# Reading an antibody interface on a DUF86 domain-containing protein

The target is a DUF86 domain-containing protein from Cyanophyceae; the stretch shown may be one domain of it.

Target sequence: MRREALKRLLDAFEAIKAIERFIENCTLDHYLDDELIQSAVERKFEIIGEALKRALEADPSVLTIIPDLHRIVGTRNRIIHVYEAVDQLILWDSIQNDLPGLKSSLLAVLEKDPPTT

Starting antibody Fv, with each chain numbered sequentially from its first residue: VH: EVQLQQSGPELVKPGASVKISCKASGYIFPGGKVHWVKQSHGKSLEWVGYTNLFNGRAGYNQKFKSKATLTLDNSSRTAYMELRSLTSEDSAVYYCVRTALDPRKVLIYYWGQGTTLTVSS VL: DIKMTQSPSSMYASLGERVTITCKASQGIGKSVSWFQQKPGKSPKTLIYRKSNLRDGVPSRFSGSGSGQDYSLTISSLEYEDMGIYYCLQSYSLPPTFGAGTKLELK

The predicted pose of the binder on its target:
């Protein structure tokens, strides 16, 4: 895999880890009341989406390694649909159901082919 | 409409294991969970853990992590709680509790009918 | 773990009386409080969710309030059918934790 794509995949992986720290022991009830956590999660989803998009542009083989890529990028696009308020239930659903699989896929790639700066 | 149907009462000997089921029916939104709650006689309710109905991932109260195993049969939407190395302290009524969204997108809790576990020699 | 200190543990009240049951959390929990009623031999029934939202089908004499660490359930005018045990639950932080319960009996 190209070095630039690996760097973008690392950015996405680190952003997922940050979200996990932000919501440690956090419930949906807590999340819905905490604008600070919500804003932090929103920003990290933007970073994940952009990083995955750039990784795909740099190396198209990323799509074969991360088969759910288009759905995950689609989640980012719905998040940044900024005319209306961000739907926090969509973000929470993605954290619970999408991010664990994505994190595992990214880790597998990055362990096999670590990016060096 | 959300419905929860639990398996029937269990009478077991100390040291055995038991598996309690909870079948969820009705709409399941992405990220919906089934929680398990223990009610001991004369004691408050205790949360045991949850199973995510979408992906089968479980989370545990640390107090119960060595006692309980939470699983999902995805094809039947049936959650299971296995309790192992049973003692008299495990005798209780166990509830499954489902989270669901109401039309205003606010979480609501729906309780199963309960499963009575009696551990006696 | 967040401790929910519920009081009183039991009480007697007359029909038509205003009844208040309280829960104190060991830290702030925002709106993440639910209240349940349990009748003998039955499973708990949700009365109030997210502090103050009345579940559909629950009589309007029930209300929830509070902020920070201090929360209450109020029955404005006690009815015969309101006898049972009442529990609070915090769902702010894992693990979710319950109050010890309040047994409400008619005088």
């Amino acid at each position: 895999m190209r070095r630039e794509a690996l760097k973008r995949l690392l950015d996405a992986f680190e952003a997922i880890k940050a979200i996990e720290r932000f919501i440690e022991n956090c419930t949906l009830d807590h999340y819905l009341d905490d604008e600070l956590i919500q804003s932090a999660v929103e920003r990290k989803f933007e970073i994940i989406g952009e990083a995955l998009k750039r990784a795909l542009e740099a190396d198209p083989s990323v799509l074969t390694i991360i088969p759910d890529l288009h759905r995950i990028v689609g989640t980012r696009n719905r998040i940044i649909h900024v005319y209306e308020a961000v739907d926090q239930l969509i973000l929470w659903d993605s954290i619970q159901n999408d991010l664990p699989g994505l994190k595992s896929s990214l880790l597998a790639v990055l362990e096999k082919d670590p990016p060096t700066t | 409409e959300v419905q929860l149907q639990q398996s029937g009462p269990e009478l077991v000997k100390p040291g055995a294991s038991v598996k309690i089921s909870c079948k969820a029916s009705g709409y399941i939104f992405p990220g919906g969970k089934v929680h398990w709650v223990k009610q001991s006689h004369g004691k408050s309710l205790e949360w045991v853990g949850y199973t995510n109905l979408f992906n089968g991932r479980a989370g545990y109260n640390q107090k119960f992590k060595s006692k309980a195993t939470l699983t999902l049969d995805n094809s039947s939407r049936t959650a299971y709680m296995e309790l192992r190395s049973l003692t008299s302290e495990d005798s209780a009524v166990y509830y499954c509790v489902r989270t669901a969204l109401d039309p205003r997108k606010v979480l609501i809790y729906y309780w199963g009918q309960g499963t009575t576990l009696t551990v006696s020699s | 773990d967040i401790k929910m200190t519920q009081s009183p543990s039991s009480m007697y009240a007359s029909l038509g009386e205003r009844v208040t049951i309280t829960c104190k959390a060991s830290q702030g929990i925002g709106k993440s409080v639910s209240w349940f009623q349990q009748k003998p031999g039955k499973s708990p029934k949700t009365l109030i969710y997210r502090k103050s939202n009345l579940r559909d089908g629950v009589p309007s004499r029930f209300s929830g309030s509070g902020s920070g660490q201090d929360y209450s359930l109020t029955i404005s005018s006690l009815e015969y059918e309101d006898m049972g045990i009442y529990y609070c639950l915090q769902s702010y932080s894992l693990p979710p934790t319950f109050g010890a319960g309040t047994k409400l009996e008619l005088k």

Every structure and every binding outcome below is computed from models of the two partners together, not measured.

## Heavy-chain CDR2 and its partners

The starting design is the first parent. What happens when two contact residues change to serine, as heavy-chain N52→S/light-chain L94→S?

The double mutant is a poorer predicted binder, so the parent stays. In the parent, heavy-chain N52 in CDR2 hydrogen-bonds to the target's N97. Light-chain L94 in CDR3 packs against the target's N25 and T27 and shares a backbone-to-backbone hydrogen bond with N25. The mutant's pose is too uncertain to read. Serine is smaller than either original residue, so lost reach may be the problem, but the two mutations are not separated.

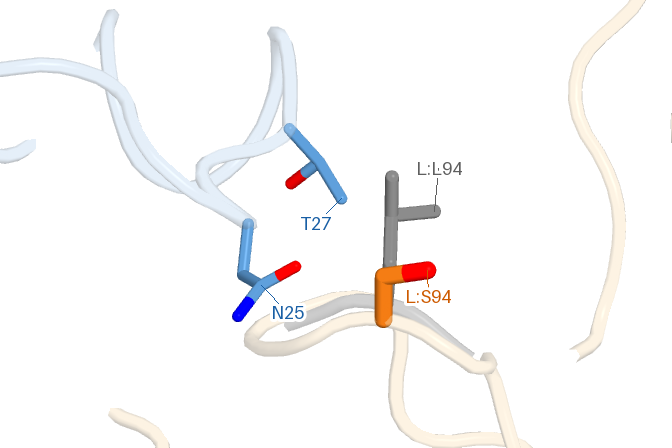
Light-chain L94→S, laid onto the parent's pose, near the target's N25 and T27, with the old side chain gray, the new one orange and the target blue. Dashes in these pictures mark polar contacts in a single prediction; the text goes by what most predictions agree on, which may be fewer bonds.

How does the same parent respond to heavy-chain F54→L/L101→R, one mutation in CDR2 and one in CDR3?

This pair is expected to reduce affinity, and neither mutation is kept. F54 packs against the target's N97, while L101 only grazes the target's L89. No trustworthy mutant contacts are available. One plausible reason is that R101 brings a charge next to a greasy leucine, though F54→L could share the blame.

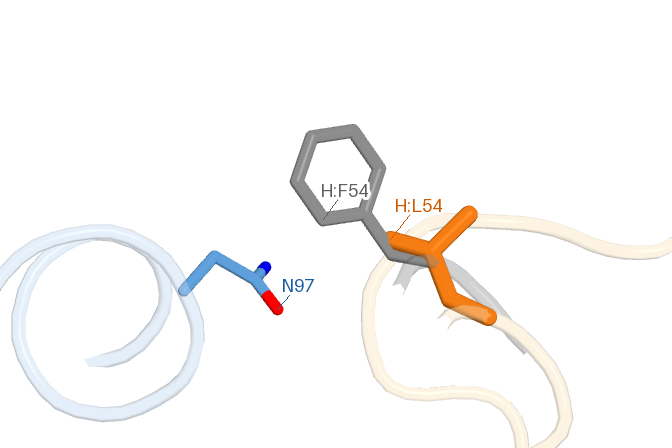
Heavy-chain F54→L near the target's N97.

Would slightly different versions of similar side chains serve as well? The design here is heavy-chain N55→Q/light-chain K31→R.

It is a poorer predicted binder, and the parent is unchanged. The side chain of N55, in CDR2, hydrogen-bonds to the target's N97 and to the backbone of Q96. Light-chain K31, in CDR1, packs on the target's D33 and bonds to it through its own backbone. The new contacts cannot be resolved. Both replacements keep the chemical character but are larger, which suggests that fit matters here as well as polarity or charge.

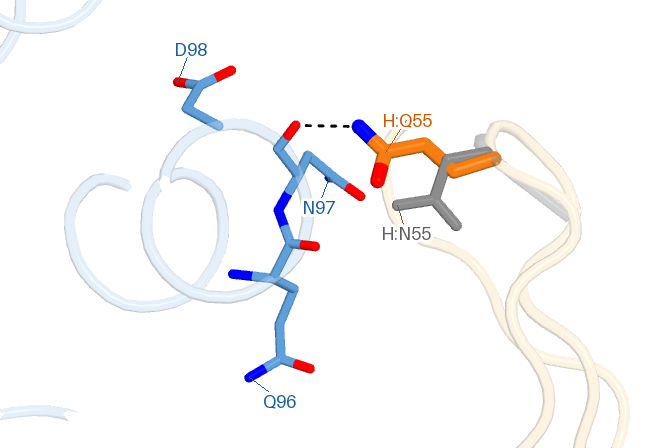
Heavy-chain N55→Q near the target's Q96, N97 and D98.

## The third loops of both chains

Light-chain S91 lies in CDR3 beside the target's acidic D29. What does a positive charge do there, as S91→R?

The mutation is expected to reduce affinity and is dropped. S91 bonds to the target's T27 through its backbone, and its side chain hydrogen-bonds to D29 and packs on it. The model does not settle on a pose for R91. Opposite charges should attract, so the likelier difficulty is size: arginine is far bulkier than the serine it replaces.

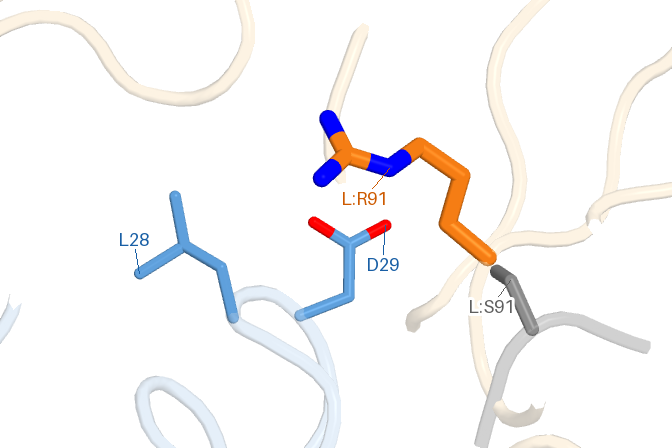
Light-chain S91→R near the target's L28 and D29.

Can a larger aromatic residue do more than leucine at heavy-chain position 107? The mutation is L107→Y, in CDR3.

Y107 makes a poorer predicted binder, and the parent remains in place. L107 makes only light contact with the target's L28 and D29. Where the tyrosine ends up is unclear, but its extra bulk may not be accommodated.

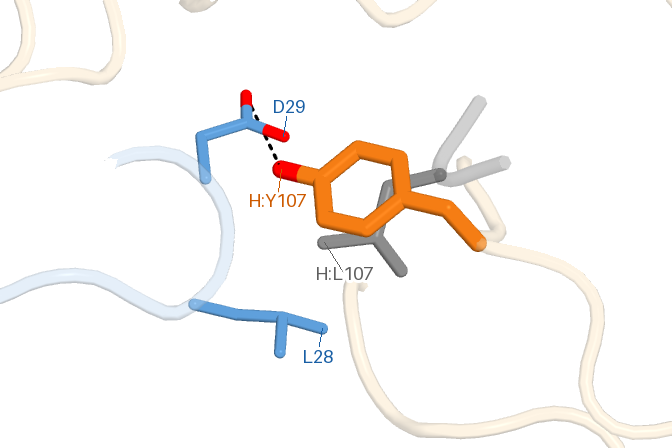
Heavy-chain L107→Y near the target's L28 and D29.

What follows from two modest changes, heavy-chain K105→R/light-chain S32→A?

The design is a comparable predicted binder, with no clear gain or loss, so it is not carried forward. K105, in CDR3, packs on the target's L89; S32, in light-chain CDR1, packs on D29. The mutant's contacts are not dependable. Both swaps are conservative, one keeping the positive charge and the other the small size, which may be why little changes. Two opposing effects could also cancel.

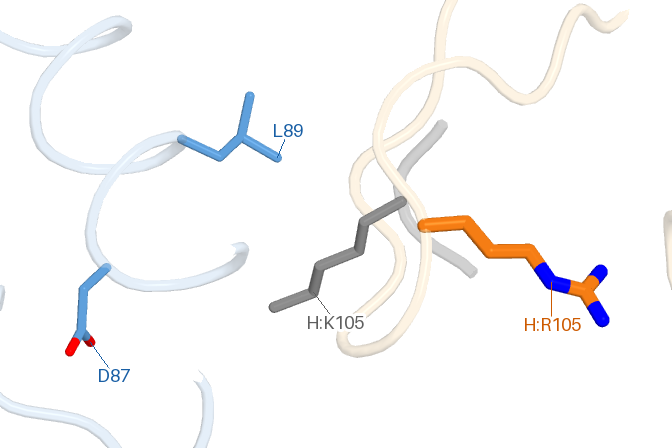
Heavy-chain K105→R near the target's D87 and L89.

## Heavy-chain CDR1 and the light-chain loops

Heavy-chain P30 and G31 sit side by side in CDR1. What does P30→S/G31→F do?

The pair is expected to reduce affinity, leaving the parent as it was. G31 bonds to the target's D93 through its backbone, and P30 lightly touches D93 and N97. The mutated loop is not placed with confidence. A large phenylalanine where glycine had no side chain may crowd this contact, although P30→S is not tested apart from it.

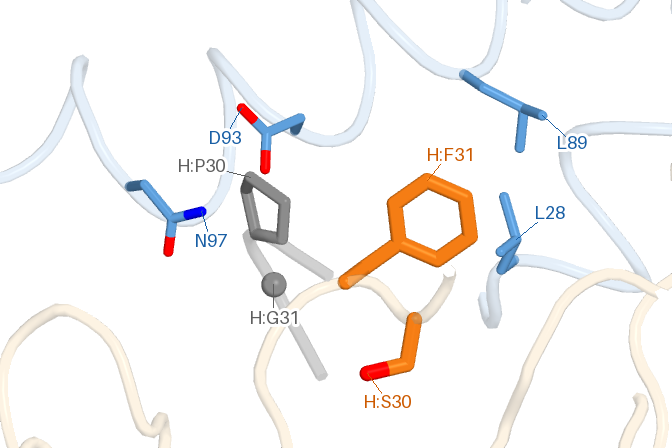
Heavy-chain P30→S/G31→F near the target's L28, L89, D93 and N97.

Now take one aromatic residue from each chain: heavy-chain F54→H/light-chain Y92→L. How does this design compare?

It is a poorer predicted binder and is set aside. F54 packs on the target's N97. Y92, in light-chain CDR3, packs on H30, hydrogen-bonds to it through its side chain, and bonds to T27 through its backbone. The mutant pose offers no firm contacts. Leucine cannot make the tyrosine's side-chain hydrogen bond, a possible cause, but this pair alone cannot say which mutation matters.

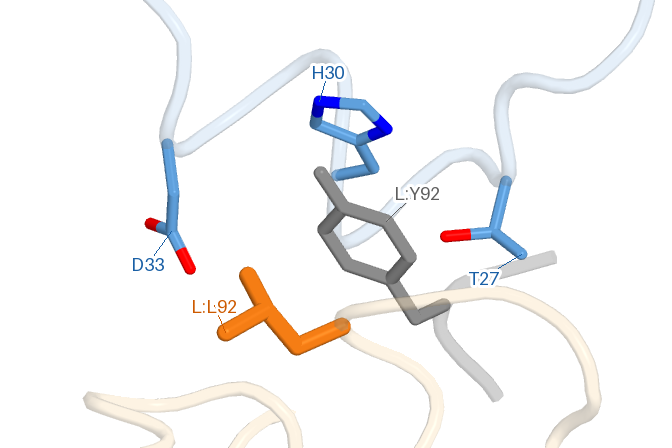
Light-chain Y92→L near the target's T27, H30 and D33.

And if light-chain Y92→L is made by itself?

Affinity is again expected to fall, and the parent keeps its tyrosine. Y92→L is therefore enough to cause a predicted loss without F54→H, whose own effect stays unknown. The mutant contacts remain unclear, but the lost polar group facing H30 is still a reasonable explanation.

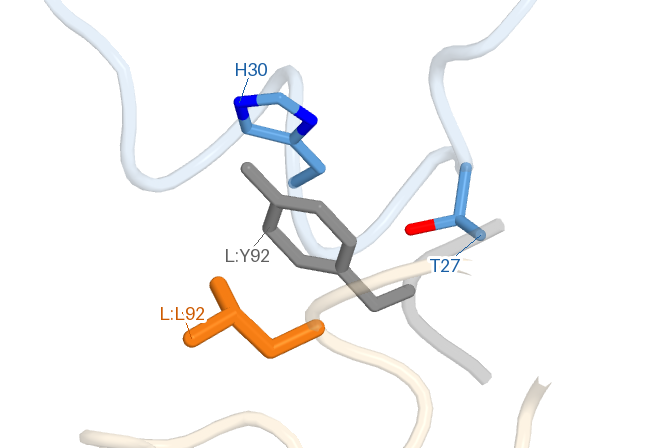
Light-chain Y92→L near the target's T27 and H30.

Two small light-chain residues near the target's edge become greasy in G30→V/S93→L. Does the added surface pay?

The design is a poorer predicted binder, and both mutations are discarded. G30, in CDR1, is only in slight contact with the target's D33, and S93, in CDR3, is equally light against N25 and T27. The new arrangement is unresolved. Greasy bulk beside mostly polar neighbours may be a mismatch, with no way to divide the effect.

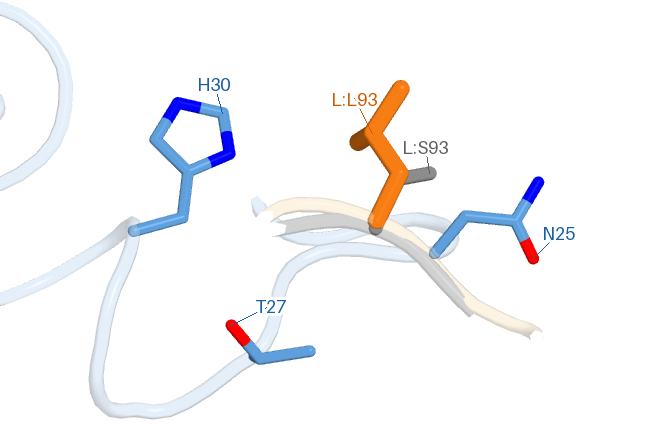
Light-chain S93→L, laid onto the parent's pose, near the target's N25, T27 and H30.

Position 94 of the light chain comes up again, this time with an aromatic residue: L94→Y. What changes?

This is a better predicted binder, and it becomes the new parent. Y94 keeps the backbone-to-backbone hydrogen bond with the target's N25 and the packing on N25 and T27, and also packs on C26. The larger aromatic side chain probably covers more of this loop than leucine did.

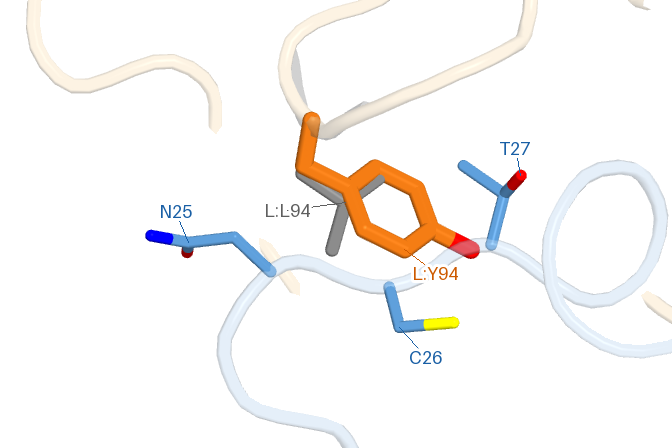
Light-chain L94→Y near the target's N25, C26 and T27.

## Heavy-chain loops against the target

With Y94 in place, what does heavy-chain F54→L/T99→E do?

The pair is expected to enhance affinity, and both mutations join the parent. F54 only skims the target's N97 in this parent, whereas L54 packs on it; the smaller side chain may simply fit better. T99, in CDR3, had no steady contact, and E99 makes just a faint one with L28. Elsewhere, heavy-chain K33 gains a hydrogen bond to Q96 and light-chain S32 packs on D29. F54→L lost earlier alongside L101→R, so the gain belongs to this pair, not to L54 alone.

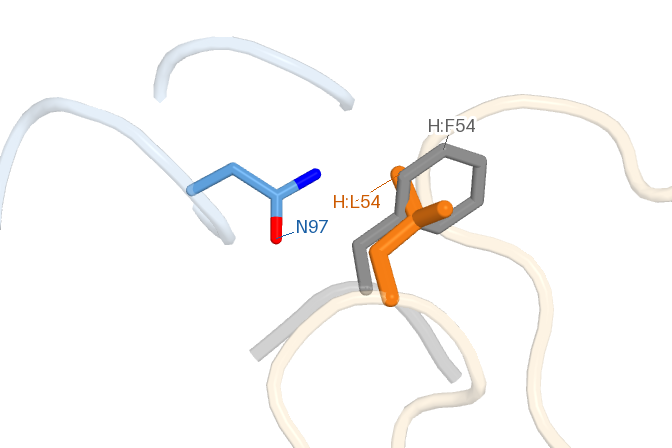
Heavy-chain F54→L near the target's N97.

Heavy-chain G31 returns, now with a smaller replacement than phenylalanine: G31→T. How does the new parent take it?

The design is a far poorer predicted binder, and glycine stays. T31 does pack on the target's D93, where G31 had only light contact with W92 and N97. But F29 loses its packing on L28, P30 loses D93, and light-chain R50 loses its packing on D33. Any side chain at 31 may disturb the neighbouring contacts, which would also fit the earlier phenylalanine result.

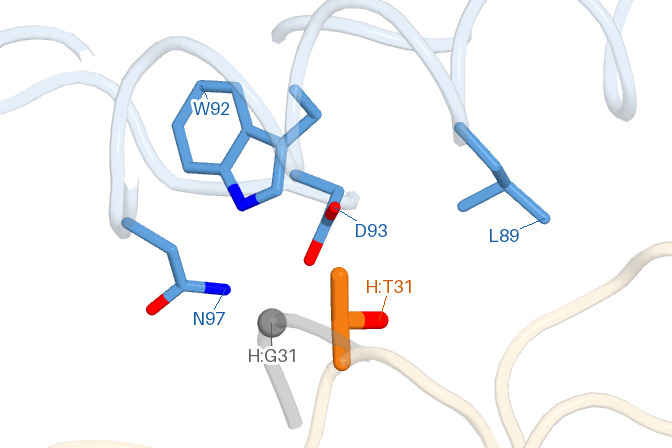
Heavy-chain G31→T near the target's L89, W92, D93 and N97.

What if two heavy-chain CDR3 residues change together, as L101→V/K105→R?

The result is a better predicted binder and the next parent. V101 packs on the target's L89, which L101 barely reached. R105 also packs there and forms a salt bridge with D87, a natural match of opposite charges. Nearby, F29 shifts from L28 to I90 and D93, P30 shifts from D93 to L28, and the K33 bond to Q96 disappears. Since K105→R made no clear difference alongside S32→A, the credit stays with the pair.

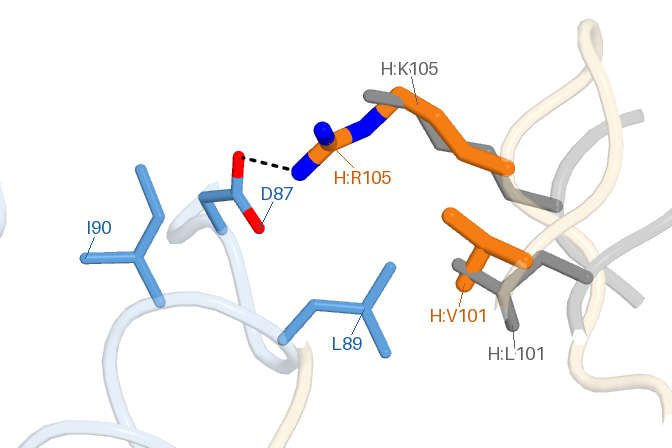
Heavy-chain L101→V/K105→R near the target's D87, L89 and I90.

## Arginine on both chains

Does more positive charge help against this acidic surface? The design is heavy-chain N52→R/light-chain Y92→R.

It is a far poorer predicted binder, and the parent stands. R52 exchanges the hydrogen bond to the target's N97 for a bond to Q96 and packing there. R92 keeps Y92's contacts with T27 and H30 and adds a salt bridge with D33. F29 and P30 also return to their previous partners, L28 and D93. These contacts do not explain so large a drop; the lost N97 bond is only one candidate.

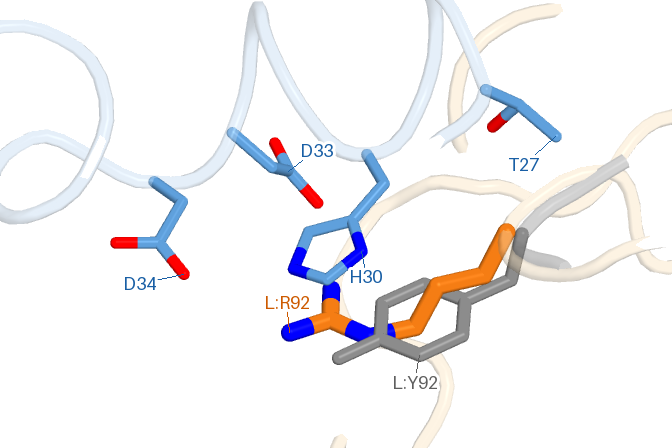
Light-chain Y92→R near the target's T27, H30, D33 and D34.

## The design that results

The best design carries heavy-chain F54→L/T99→E/L101→V/K105→R and light-chain L94→Y. It is a far better predicted binder than the starting design.

Final design: VH: EVQLQQSGPELVKPGASVKISCKASGYIFPGGKVHWVKQSHGKSLEWVGYTNLLNGRAGYNQKFKSKATLTLDNSSRTAYMELRSLTSEDSAVYYCVREAVDPRRVLIYYWGQGTTLTVSS VL: DIKMTQSPSSMYASLGERVTITCKASQGIGKSVSWFQQKPGKSPKTLIYRKSNLRDGVPSRFSGSGSGQDYSLTISSLEYEDMGIYYCLQSYSYPPTFGAGTKLELK

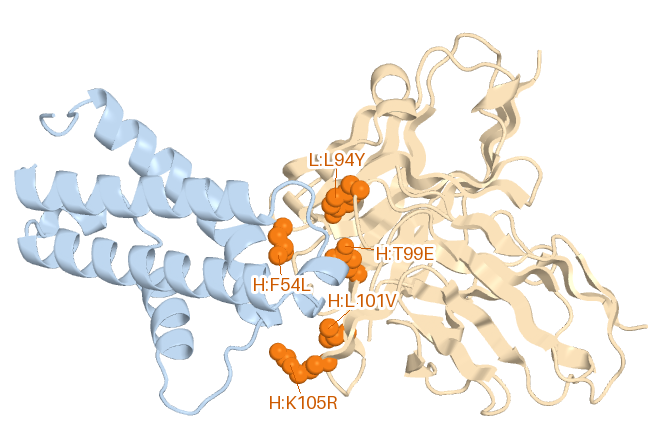
The whole final complex, with the target pale blue, the binder pale orange and the side chains that differ from the start shown as orange spheres.

## What this target wants from a binder

On the light chain, the predictions favor tyrosine at 94 to cover N25 and T27, and tyrosine at 92 to meet H30. Leucine at 92 loses on its own; arginine there appears only in a losing pair. Position 91 favors small, polar serine over arginine. R50, never mutated, forms salt bridges with D29 and D33 and is a sensible residue to keep.

On the heavy chain, asparagines at 52 and 55 supply hydrogen bonds to N97, and every replacement tried sits in a losing pair, so keeping them is prudent but not proven. Glycine at 31 is better supported: threonine loses heavily alone, and phenylalanine loses in a pair. Leucine at 107 is favored over tyrosine.

Around L89 and D87, valine at 101 with arginine at 105 is favored as a combination. Leucine at 54 is favored together with glutamate at 99, not as a proven gain by itself.

The main things to avoid are bulk where a small residue sits close to the target, and the assumption that any added positive charge will help. Arginine appears in the favored design at 105, opposite D87, but the arginine tried at 91 is predicted to cost affinity despite an acidic neighbour.